Client: My target is the fructose-specific EIIABC component of a PTS system from Spirochaetota, possibly just one domain of it. I have a 91-residue minibinder for it.

Target sequence: MVLGSIFSPSLIKVDLESEDKNEVFEELVEVFVANNPHVSRLDLLDAIRAREDKQSTGIMRGIAIPHGQLDSISGVKGVIGISRNGIEYDSLDGEPVHLVFMLFSSCSSCSFHLGVLHRVATLLKDPAFFPSMLEQRSSEGVYSTICKYEDVLLSAFV

Starting binder: HLSPEERERERELERLKRKNLLAYGMYKIMFQDYKDMKKKLGFKGKMDEEEVEELLEEAKKRVKNMNFEQAKKLQKIIDRIEKQMQKFANS

Predicted complex (target, then binder):
């Protein structure tokens, strides 16, 4: 299980308070730093902003995937946030963002990074995934939902 | 008033548009990341980058104004992009 190994309840914040893109970057980076105290907060924000400036990571229907690459990260790590009110994010479809997957990848982990993004894309193809995530009121509920949908994906038979 | 058949066609089109827009957004992001990491690391990629670039440009033209025919064409374009992405993600 890939996403279930990257995300834990301590890396998930329900009820994000942010109203715009810059605020959500800061709010989620604080959650990340609390779990990864030796990684520089400023370096994390610089990486996210550098990537976002190239191309917005707001996708559609309330989803964004801000991310950045740092040599101080091993493999792929991340945080998840959920906003009930919506975040002004400059998304592809112009809608507010409600579900944020924030990822940090080592510069040497290209295949792993792309594999994680592909896994997220695959879960999002199930139209029930996004509503199921937004229904959760606790980080444990969000985590369980991710694991449930990833298990369904991995339960393919021969 | 729309007939039951017309309402079902509209629902199908809306589902296809959402699926296509999501896939386009994700693969656009993934391709940019691939190019950036390849440039930094200097590795030789397995992906046909010219093909993916062309496919993403074709997809871009179609995401803004999707009737049923354009949505079907976009779905095929996205499937071809996905095949290229799977080559690298599985390596």
């Amino acid at each position: 299980m890939v996403l279930g190994s990257i995300f834990s309840p301590s890396l998930i914040k329900v009820d994000l308070e942010s109203e715009d893109k810059n605020e959500v970057f800061e709010e989620l980076v604080e959650v990340f730093v609390a779990n990864n105290p030796h990684v520089s907060r400023l370096d994390l924000l610089d990486a996210i902003r550098a990537r976002e400036d190239k191309q917005s990571t707001g996708i559609m229907r309330g989803i964004a995937i801000p991310h950045g690459q740092l040599d101080s990260i091993s493999g792929v790590k991340g945080v998840i946030g959920i906003s009930r009110n919506g975040i002004e994010y400059d998304s592809l479809d112009g809608e507010p963002v409600h579900l944020v997957f924030m990822l940090f990848s080592s510069c040497s982990s290209c295949s792993f990074h792309l594999g994680v993004l592909h896994r997220v894309a695959t879960l999002l193809k199930d139209p029930a995934f996004f509503p199921s995530m937004l229904e959760q009121r606790s980080s444990e509920g969000v985590y369980s939902t991710i694991c449930k949908y990833e298990d369904v994906l991995l339960s393919a038979f021969v | 008033h729309l007939s039951p058949e017309e309402r079902e066609r509209e629902r199908e089109l809306e589902r296809l548009k959402r699926k296509n827009l999501l896939a386009y957004g994700m693969y656009k992001i993934m391709f940019q990341d691939y190019k950036d990491m390849k440039k930094k690391l200097g590795f030789k990629g397995k992906m046909d980058e010219e093909e993916v670039e062309e496919l993403l440009e074709e997809a871009k033209k179609r995401v803004k104004n999707m009737n049923f025919e354009q949505a079907k064409k976009l779905q095929k374009i996205i499937d071809r992009i996905e095949k290229q992405m799977q080559k690298f993600a599985n390596s």

What does the site look like?

Consultant: The target offers a hydrophobic surface formed by loop residues Ile59, Met60 and Ile65 and helical residues Leu114, Leu117 and Leu124. Around it lie histidines and the positively charged Arg51, Lys54, Arg61 and Lys125. The starting binder lays helix 1 across this site, with helix 3 alongside. All structures and effects here are computed, with none measured by experiment. Each step is compared with the baseline, the best design so far.

Client: Is the binder weaker or stronger with G25A?

Consultant: Neither, by prediction. Gly25 in helix 1 only grazes the target's Ile59 and Leu92. Alanine rests a methyl group against Ile59, but neighbouring contacts are both gained and lost. The starting design stays the baseline.

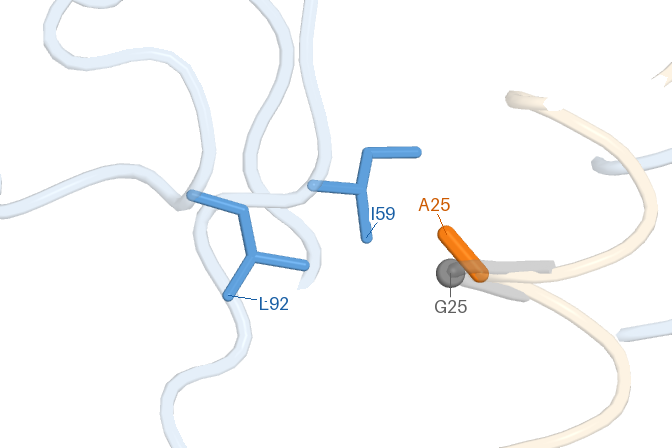
G25A beside target Ile59 and Leu92, with the old side chain in gray, the new one in orange and target residues in blue. These views use one predicted model apiece and draw its polar contacts as dashes; a bond that most other predictions lack is treated as absent in the text.

Client: Tell me whether L21P with L22K is favourable or unfavourable for binding.

Consultant: Strongly unfavourable, as modelled, so both leucines stay. They cover the target's Met60, and binder Leu22 also reaches target Leu124. The variant cannot be placed reliably, so its contacts are unknown. Proline may disrupt helix 1, and lysine may put a charge on a hydrophobic patch, but this step cannot separate them.

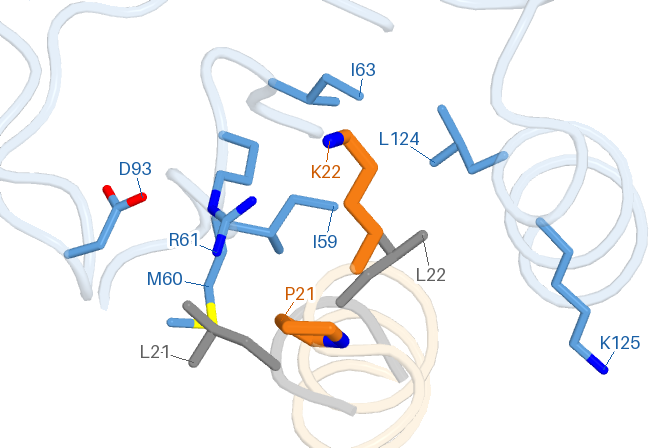
L21P and L22K near target Ile59, Met60, Arg61 and Leu124.

Client: Does K28F with D33L reduce binding to the target?

Consultant: Yes, predicted binding falls sharply, and neither mutation is kept. In helix 1, Lys28 lies against target Gln55, while Asp33 forms a salt bridge with target Arg51 and hydrogen bonds with His67 and His113. Losing that polar network could matter, as could the bulky phenylalanine. With no dependable bound structure, the cause stays open.

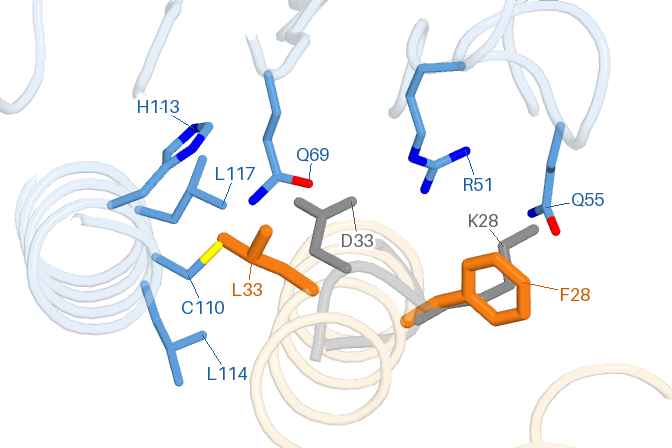
K28F and D33L near target Arg51, Gln55 and His113.

Client: So if I introduce Y24W and G25A, does binding go down?

Consultant: No, it is expected to hold steady. Tryptophan in helix 1 mostly loses tyrosine's contact with target Leu92, while the alanine again meets target Ile59. The baseline is unchanged.

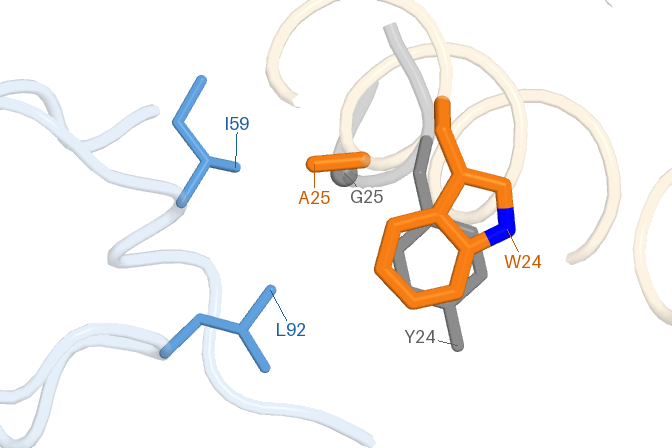
Y24W and G25A with target Ile59 and Leu92.

Client: Weaker or stronger with Y24F?

Consultant: Neither, in the prediction, so tyrosine stays. Both rings lean on the target's Leu92, which suggests the hydroxyl contributes little.

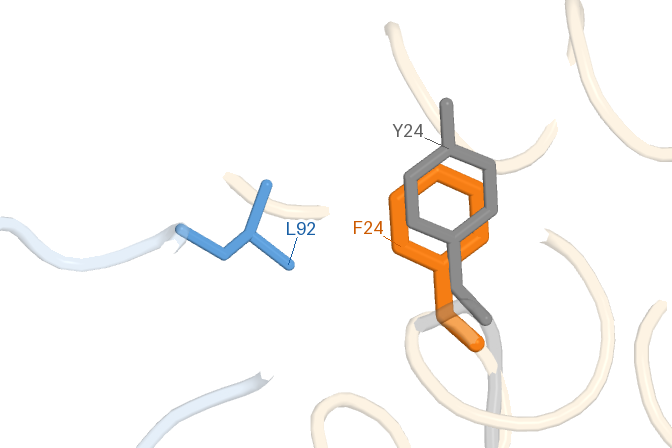
Y24F next to target Leu92.

Client: Is S91D favourable or unfavourable?

Consultant: Neither; it looks neutral in the model and is not kept. Ser91, at the binder's C-terminal tip, just brushes target Ser111, and aspartate finds no lasting partner.

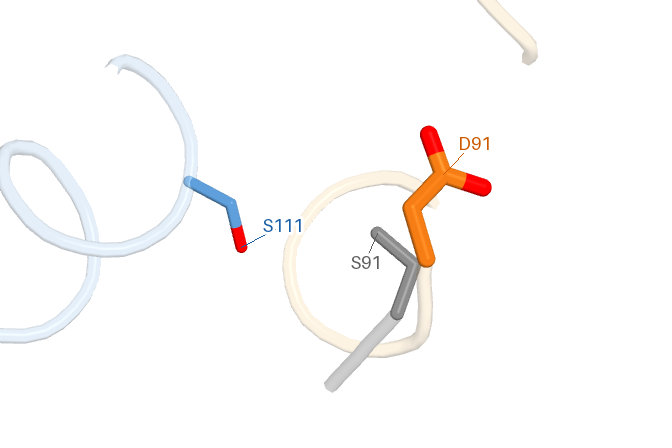
S91D near target Ser111.

Client: Does R18Q with L22A reduce binding?

Consultant: No, predicted binding holds. Glutamine in helix 1 keeps contact with target Arg61 and removes a like charge beside it, but leaves target Met60. Alanine gives up most of leucine's packing against target Met60 and Leu124. Less repulsion may offset less packing. The baseline stays.

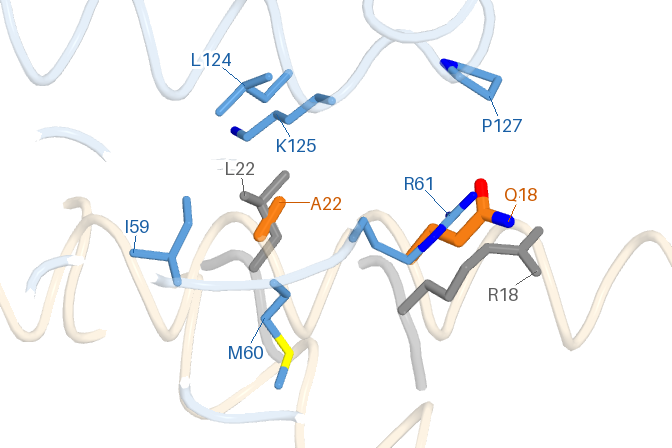
R18Q and L22A with target Ile59, Met60, Arg61 and Leu124.

Client: If I introduce I29M, does binding go down?

Consultant: No, the model has it holding steady. This helix 1 position keeps its backbone hydrogen bond to target Arg51 and its packing with Thr57 and Ile59. Methionine also reaches the target's Ile65, His67 and Leu117, yet the wider reach brings no clear benefit, so isoleucine stays.

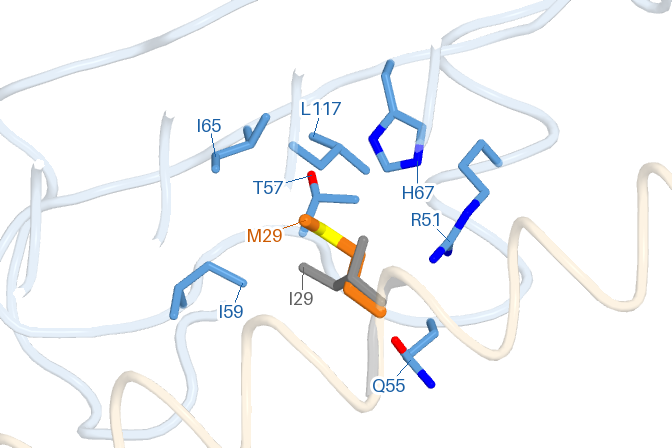
I29M among target Arg51, Thr57, Ile59, Ile65, His67 and Leu117.

Client: Weaker or stronger with L21F and L41F together?

Consultant: Neither, as computed, and they are not kept. In helix 1, Phe21 covers target Met60 as leucine does, while Phe41 retains target Cys107 and loses Ser108. The rings seem to do much the same job as the leucines.

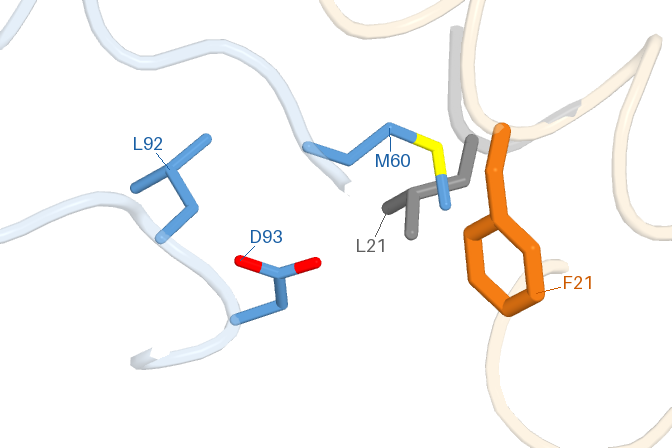
L21F near target Met60, Leu92 and Asp93.

Client: Would you call Y27Q favourable or unfavourable?

Consultant: Neither; the prediction is neutral. Tyr27 in helix 1 only skims the target's His118 and Lys125, so there is probably little to lose when glutamine makes no stable contact. Tyrosine remains.

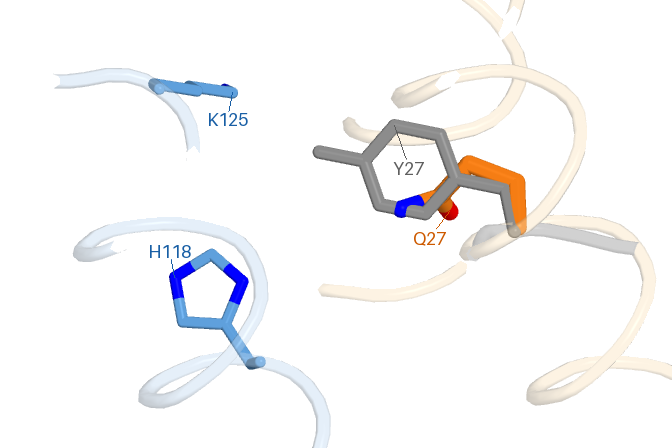
Y27Q beside target His118 and Lys125.

Client: Does I29T reduce binding?

Consultant: No, modelled binding holds. Threonine trades the target's Thr57 and Ile59 for Ile65, and the backbone hydrogen bond to target Arg51 survives. The position appears to accept both longer and smaller side chains. The baseline keeps isoleucine.

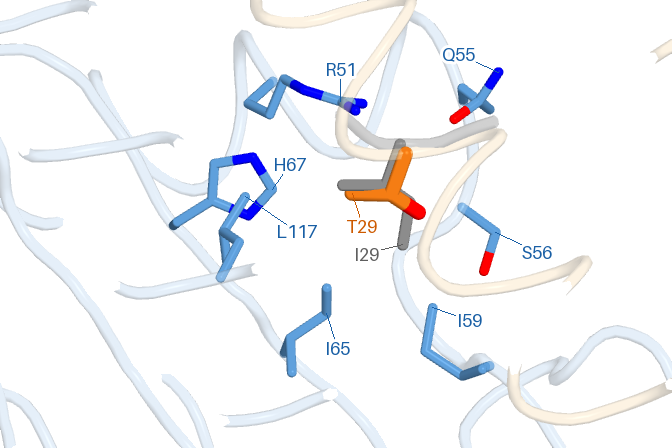
I29T with target Arg51, Ile59 and Ile65.

Client: So with E14D and R18W, does binding go down?

Consultant: No, it is predicted to stay level. In helix 1, the shorter Asp14 loses glutamate's salt bridge to target Arg61. Trp18 removes a like charge, lies against the target's Arg61, Ile63 and Phe130, and hydrogen bonds to its Leu124 backbone. Gain and loss may cancel, and neither mutation is kept.

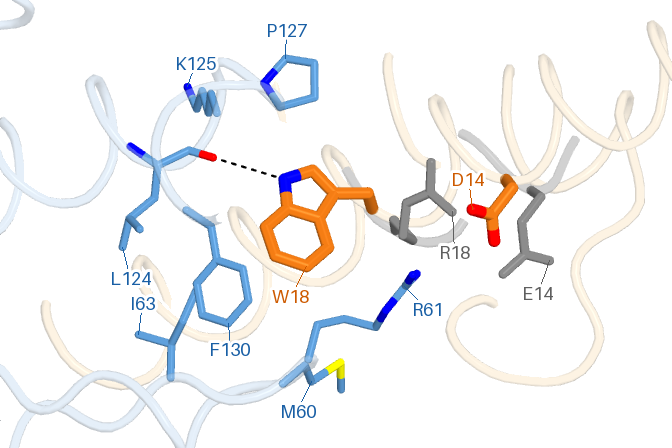
E14D and R18W with target Arg61, Ile63, Leu124 and Phe130.

Client: Weaker or stronger with A89I?

Consultant: Stronger, by prediction. Ala89 in helix 3 hardly reaches the target's Ser111 and Gly115. Isoleucine settles against Leu114, Gly115 and His118 on that target helix. Glycine has no side chain, so it probably leaves a hollow that a larger hydrophobic group can fill. As the only mutation in this step, A89I earns the credit, and it joins the baseline.

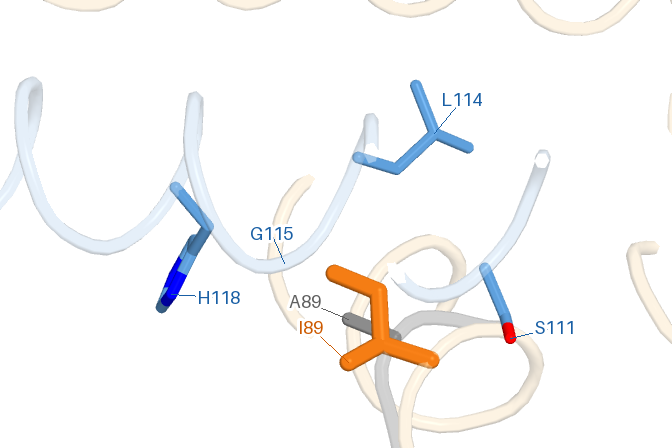
A89I with target Ser111, Leu114, Gly115 and His118.

Client: Is R18Y with L21Q favourable or unfavourable?

Consultant: Favourable, as modelled. Tyrosine removes the binder's positive charge beside target Arg61, rests on that arginine and Pro127, and hydrogen bonds to the target's Leu124 backbone. Glutamine keeps leucine's contact with target Met60 and adds a hydrogen bond to Arg61. Uncharged polar partners plausibly suit this arginine, though neither mutation is isolated. Both join A89I in the baseline.

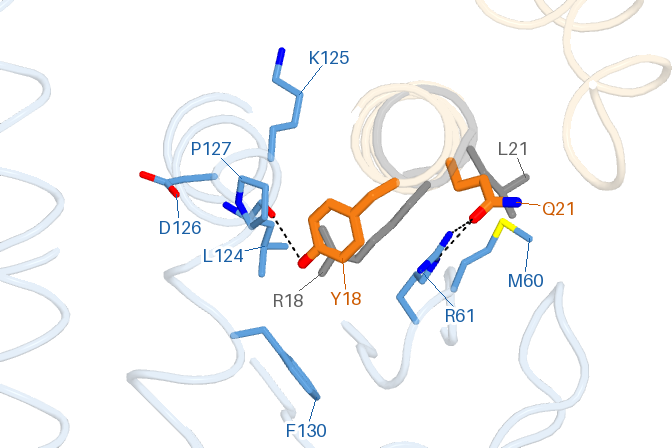
R18Y and L21Q with target Met60, Arg61, Leu124 and Pro127.

Client: Does K64Y reduce binding?

Consultant: No, computed binding holds. At this binder loop position, both residues hydrogen bond to the backbone of target Leu92. Tyrosine adds contact with target Met60 to no evident advantage, so lysine stays.

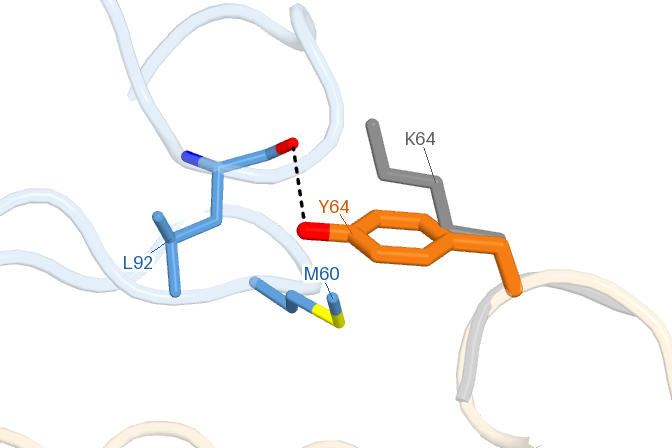
K64Y near target Met60 and Leu92.

Client: If I introduce D33L and F88I, does binding drop?

Consultant: No, it holds steady in the prediction. Leucine gives up aspartate's salt bridge and hydrogen bonds and sits against target His113 and Leu114. In helix 3, isoleucine keeps phenylalanine's contact with target Leu114 but loses Cys110 and Ser111. The contacts don't readily explain why this costs so little. It does caution against blaming D33L alone for the fall with K28F, although the baseline differs here. Neither mutation is kept.

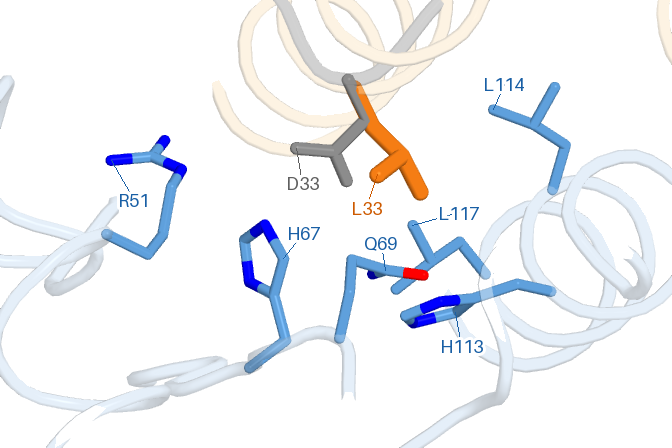
D33L among target Arg51, His67, His113 and Leu114.

Client: Weaker or stronger with E82D and F88A?

Consultant: Stronger, as predicted, and both enter the baseline. In helix 3, Asp82 keeps glutamate's hydrogen bond to target His118 but loses the salt bridge to Lys125. Ala88 sheds the ring's packing against target Cys110 and Ser111 and scarcely meets Leu114. Elsewhere, binder Ile29 gains target Ile65 and binder Met37 gains target Leu114, while other contacts disappear. Smaller side chains might let the helices settle differently, but the contacts give no clear explanation, and neither mutation can be credited alone.

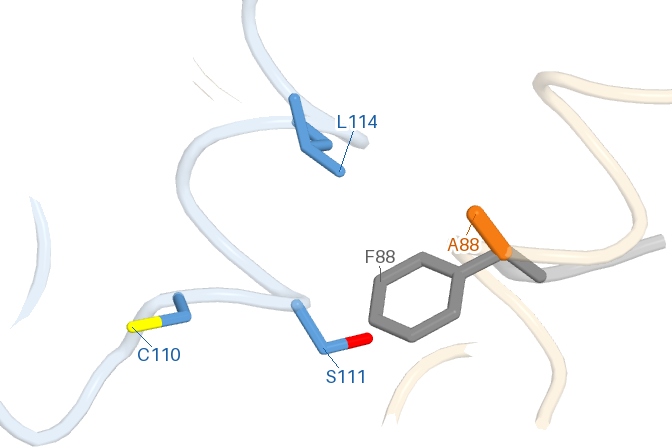
F88A beside target Cys110, Ser111 and Leu114.

Client: Which design ranks best overall?

Consultant: The one carrying R18Y, L21Q, E82D, F88A and A89I, whose predicted binding is far better than the starting design's. Its interface is modelled with confidence.

Its sequence: HLSPEERERERELERLKYKNQLAYGMYKIMFQDYKDMKKKLGFKGKMDEEEVEELLEEAKKRVKNMNFEQAKKLQKIIDRIDKQMQKAINS

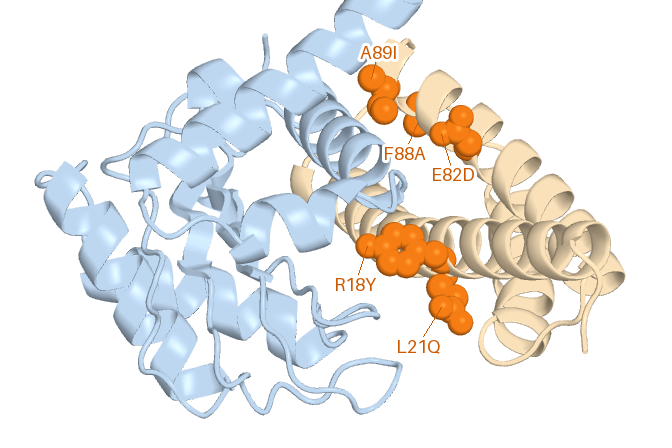
The whole final complex, with the target in pale blue, the binder in pale orange and side chains that differ from the start as orange spheres.

Client: So what does this target want from a binder?

Consultant: The predictions favour a hydrophobic face on helix 1, where Leu22, Met26, Ile29, Met30 and Met37 cover the target's Ile59, Ile65, Leu114, Leu117 and Leu124. Beside it, the binder's acidic Glu14, Asp33 and Asp36 pair with target Arg61, Arg51 and Lys54 respectively, though the first two salt bridges can each be lost in some combinations.

Near target Arg61, they favour an uncharged aromatic at binder position 18 together with a hydrogen-bonding amide at 21. On helix 3, they favour a branched hydrophobic residue at 89 over target Gly115, the clearest single gain, plus the smaller Asp82 and Ala88 as a pair.

They argue against proline at binder position 21 combined with lysine at 22, and against phenylalanine at 28 combined with leucine at 33. The substitutions at binder positions 24, 25, 27, 29, 41, 64 and 91 look neutral, so added bulk or extra contacts alone are no reason to expect stronger binding.